Recognition of a HEAT repeat protein by a helical minibinder

The starting design was a 63-residue minibinder that laid its second and third helices against a HEAT repeat domain-containing protein from Micromonosporaceae. All structures and effects described here were computed, not measured.

Target sequence: MSTDPPWSIGSWLDVVERPEIVDEVLDREDQYAGVALLALVLNHEDPDVVLPRVKRAMTSRDSQTRANALQSLGHHARLHGFVDTEAIGRLHQALRDRTVLGGFEIRGYAATAASDVGMFVRRGALPRWFRRRFAGPRRPPQG

Starting design: MEELRERFRKKIREEGIKTSIAAAAMLEDMLEAGEDLGDYSPPQLFSILMDVWMEEREAAAAQ

On the binder's second helix, S20 hydrogen-bonded to target N43, while I21, A24 and A25 covered a hydrophobic patch formed by target I9, W12 and L13. The third helix ran from target Y32 past Q71 to R78. Each mutant was made from the best design so far, called the template, and compared with it.

The mutant with M to D at position 54 was predicted to underperform the template by far. The methionine, on the third helix, had lain against target L42, H75, R78 and L79, and with aspartate no reliable binding arrangement emerged. A short, charged side chain was probably a poor substitute on this partly hydrophobic surface, despite the nearby arginine.

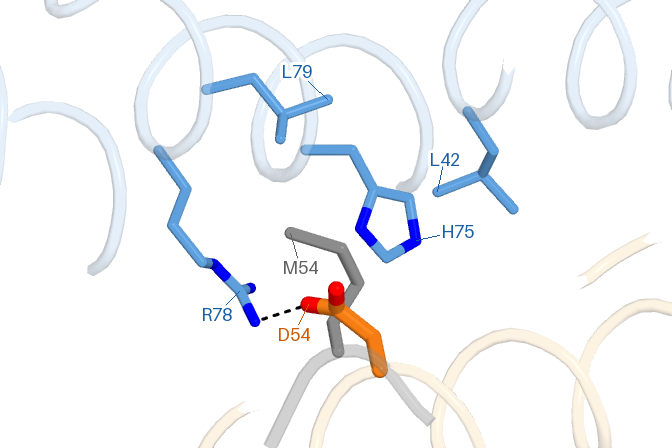
M to D at position 54 with target L42, H75, R78 and L79; close-ups show the old side chain in gray, the new in orange and target residues in blue. Throughout, dashed lines are the polar contacts of just the one model drawn; the description keeps to bonds found in a majority of the models.

Replacing Q with E at position 44 kept predicted affinity near baseline. The glutamine, early in the third helix, had only grazed target Q64 and G102, and glutamate still grazed Q64. Such loose contact apparently left room for a charge.

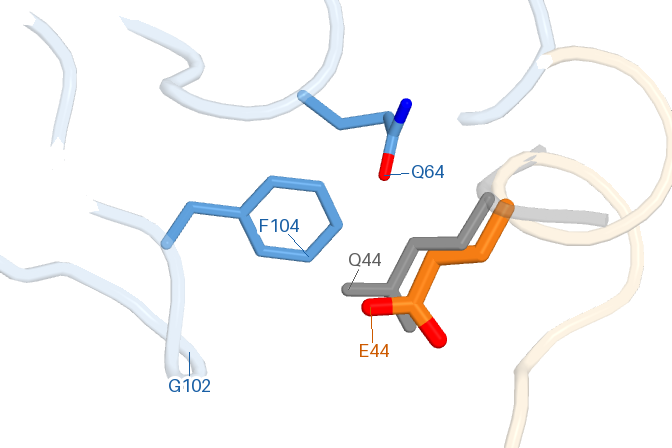
Q to E at position 44 with target Q64, G102 and F104.

The binder with E to D at position 28 and M to R at position 50 fell far behind the template in predicted binding. E28 had hydrogen-bonded to the backbone of target I9, and M50 had rested on target W12 and L42. The mutant could not be placed with confidence. Burying a charge at position 50 was a plausible cause, but the replacements were not tested separately.

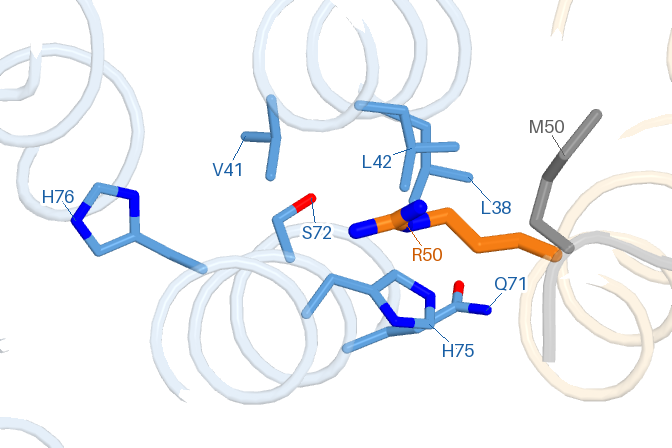
M to R at position 50, laid onto the earlier design's pose, with target L38, L42, Q71 and H75.

Once S to F was introduced at position 20, the design became a much weaker predicted binder. Serine had fitted against target L42 while hydrogen-bonding to N43. No dependable complex was found with phenylalanine, whose ring may have been too bulky and could not supply that bond.

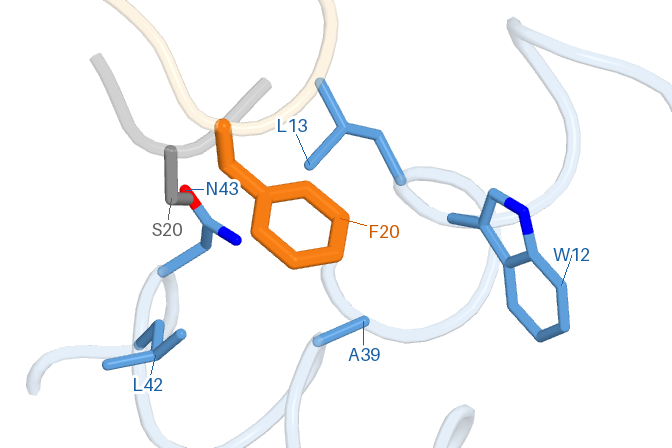
S to F at position 20 with target W12, L42 and N43.

With S to Q at position 20, the modelled interaction lost much of its strength. Again the binder's placement was uncertain. Glutamine can form hydrogen bonds, so polarity alone seemed insufficient beside target L42 and N43, and serine's small size probably mattered.

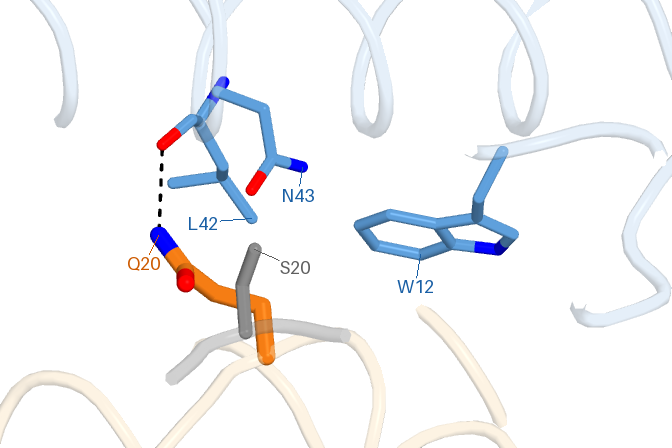
S to Q at position 20 with target W12, L42 and N43.

The effect of S to M at position 20 with F to L at position 46 was a reduction in predicted engagement. Methionine reached target L13, A39 and L42 but gave up the bond to N43. Leucine, on the third helix, kept the phenylalanine's contact with target V35 but exchanged W12 for I9 and Y32. The binder's S47 also switched a hydrogen bond from target Q71 to N68, suggesting a shift in seating that could not be assigned to either replacement.

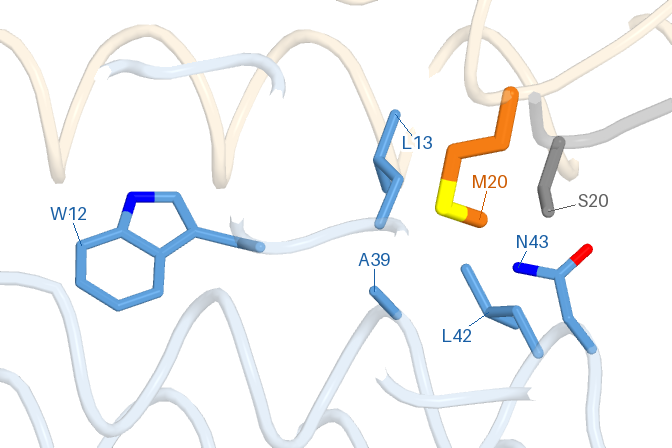
S to M at position 20 with target L13, A39, L42 and N43.

The mutant with I to F at position 21 was predicted to underperform the template. Both side chains touched target I9, W12 and L13, so the contacts did not explain the loss. A flat ring may simply have fitted less well than a branched chain.

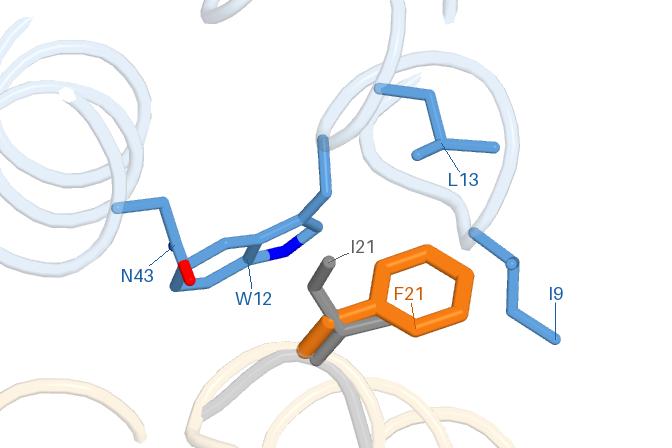
I to F at position 21 with target I9, W12 and L13.

Replacing P with I at position 42 raised predicted affinity, and this mutant became the template. Proline, at the start of the third helix, had touched target Y32, and isoleucine touched both Y32 and W7. A branched hydrophobic side chain may have suited these aromatic loop residues, although removing proline could also have helped by freeing the backbone.

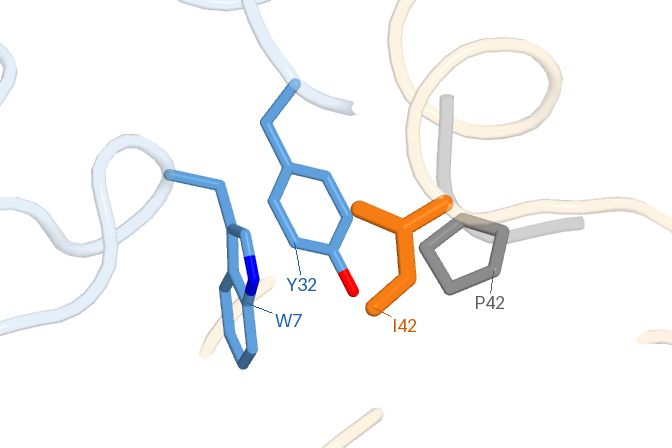
P to I at position 42 with target W7 and Y32.

The binder with S to I at position 41 and R to P at position 57 was computed to bind far less well than the template. In the loop, isoleucine leaned on target Q64, which serine had only brushed. Proline lost the arginine's faint contact with target L79, and the neighbouring binder E58 lost its salt bridge to target R78. Proline may have distorted the third helix, though its effect was not isolated.

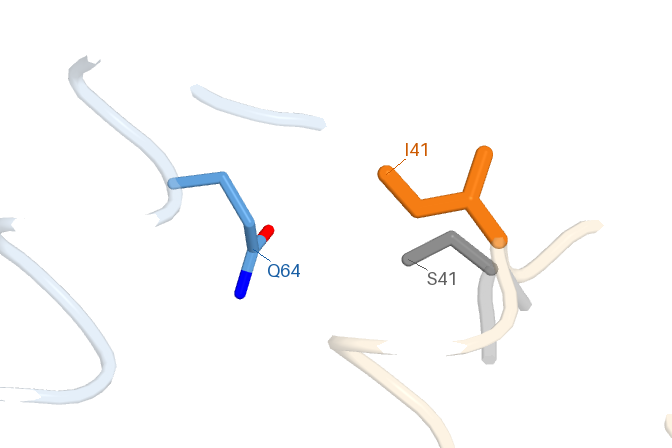
S to I at position 41 with target Q64.

Once A to L was introduced at position 24, the design became a far weaker predicted binder. Alanine had sat snugly against target W12, whereas leucine only skimmed I9, W12 and A39. The binder's M50 also lost touch with W12, as though the larger side chain held the surfaces apart.

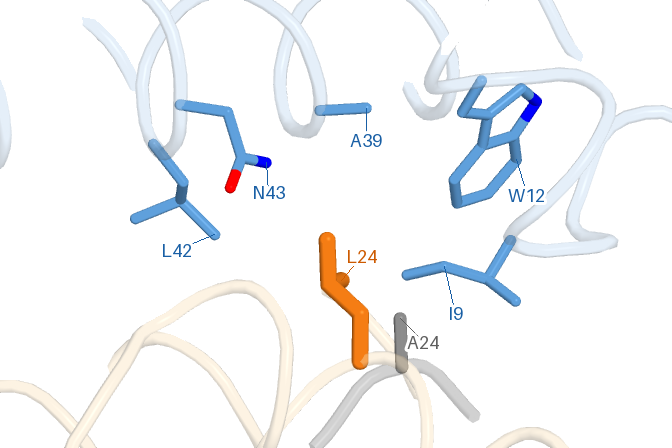
A to L at position 24 with target I9, W12 and A39.

With E to S at position 28 and F to H at position 46, the modelled interaction gained strength, and both replacements entered the template. Serine made no lasting contact where glutamate had met target S8 and the backbone of I9. Histidine kept the phenylalanine's contacts with target W12 and V35 but not W7, while the binder's I21 gained contact with W12. These changes offered no clear explanation, and neither replacement could be credited alone.

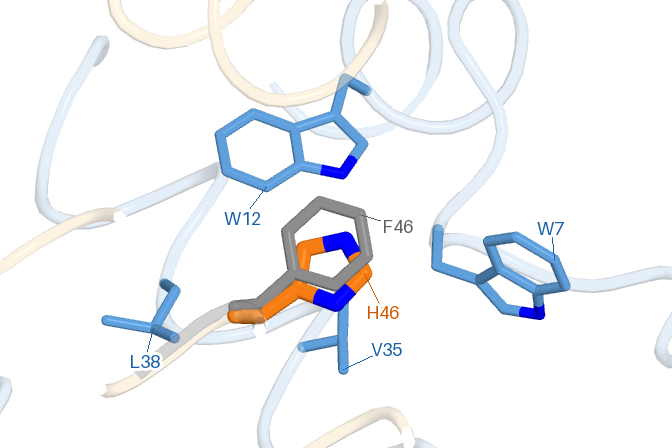
F to H at position 46 with target W7, W12 and V35.

The effect of S to Y at position 47 was improved predicted engagement, and the tyrosine was carried forward. Serine, midway along the third helix, had hydrogen-bonded to target Q71 through both side chain and backbone. Tyrosine kept the backbone bond and spread across target A67, Q71 and Y109. The binder's S41 and Q44 gained hydrogen bonds to target Q64, and Q44 also to Y109. The ring probably filled unused space, outweighing losses that included the bond from binder D51 to target Q71.

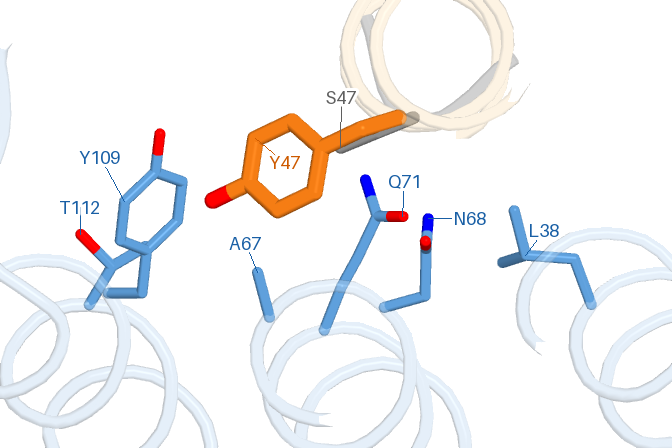
S to Y at position 47 with target A67, Q71 and Y109.

The mutant with I to V at position 42 was predicted to match the template, which kept its isoleucine. Valine retained contact with target Y32 but no longer reached W7. That extra contact therefore seemed dispensable in this template.

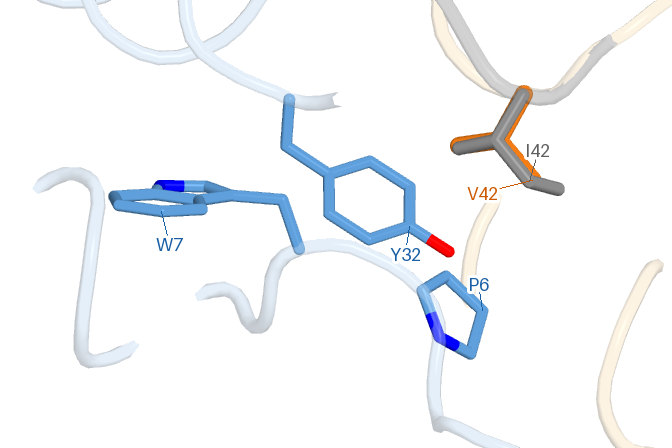
I to V at position 42 with target W7 and Y32.

Replacing H with Y at position 46 and Y with S at position 47 sharply lowered predicted affinity. The new tyrosine kept the histidine's contacts with target W7 and V35, touched W12 and hydrogen-bonded to the backbone of W7. Serine restored its side-chain bond to target Q71 but abandoned A67 and Y109. Undoing the earlier gain at position 47 probably contributed, although position 46 may have shared the cost.

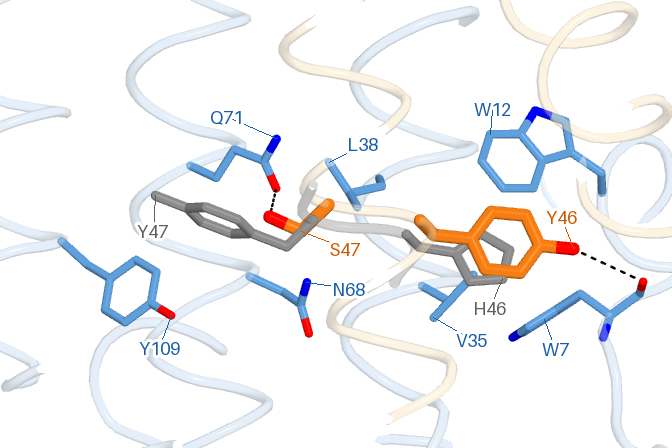
H to Y at position 46 and Y to S at position 47 with target W7, V35, Q71 and Y109.

The binder with E to Y at position 58 trailed the template in predicted binding. Tyrosine still lay against target R78 but could not form glutamate's salt bridge, and the binder's M54 lost contact with target L79. Charge pairing appeared to matter at this end of the helix.

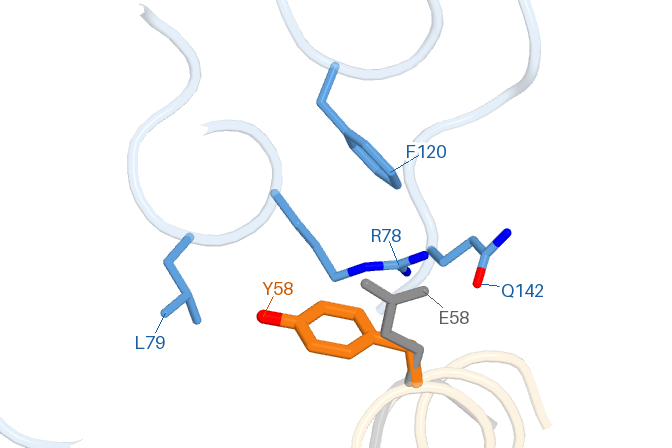
E to Y at position 58 with target R78 and L79.

Once A to W was introduced at position 24, the design became a much weaker predicted binder. Where alanine had touched target W12, tryptophan also reached I9, V35 and A39 and hydrogen-bonded to the backbone of W7. However, the binder's I21 and M50 both lost W12, and its Y47 lost target A67. As with leucine, bulk seemed to displace better-fitting neighbours.

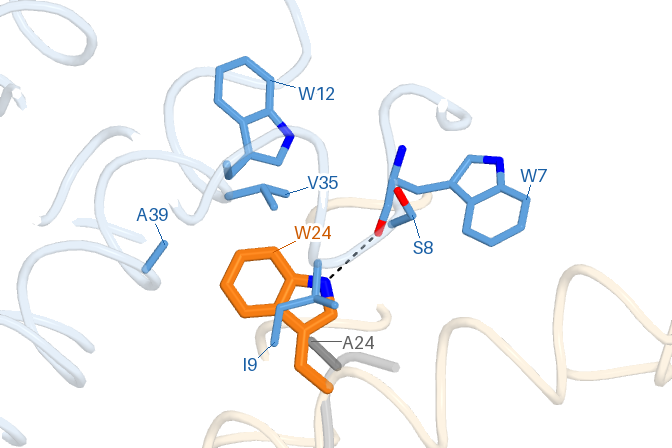
A to W at position 24 with target W7, I9, W12, V35 and A39.

The best design carried E to S at position 28, P to I at position 42, F to H at position 46 and S to Y at position 47. Its interface was modelled with confidence, and it was predicted to bind far better than the starting design.

Final design: MEELRERFRKKIREEGIKTSIAAAAMLSDMLEAGEDLGDYSIPQLHYILMDVWMEEREAAAAQ

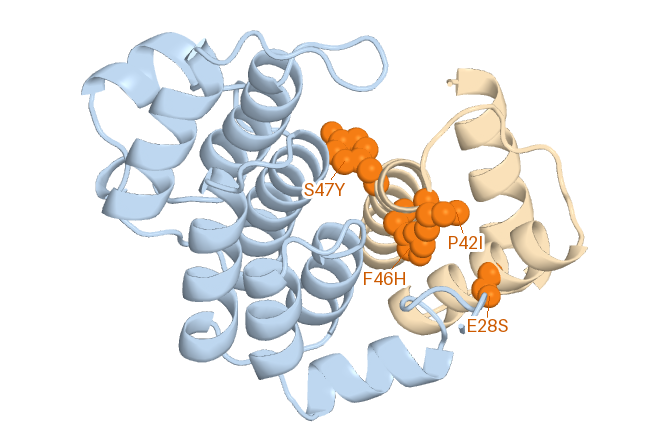
The final complex, with the target in pale blue, the binder in pale orange and side chains that differ from the start as orange spheres.

On the binder's second helix, the predictions favored a close fit: serine at position 20 beside target N43, isoleucine at 21 against I9 and W12, and alanine at 24 against W12. On the third helix, they favored isoleucine or valine at 42 by target Y32, tyrosine at 47 across A67, Q71 and Y109, methionine at 54 by L79, and glutamate at 58 paired with R78. Histidine at 46, serine at 28 and methionine at 50 were supported only by paired replacements. The changes to avoid were larger side chains at 20 and 24, phenylalanine at 21, aspartate at 54 and loss of the charge at 58, and, less certainly, arginine at 50 and proline at 57.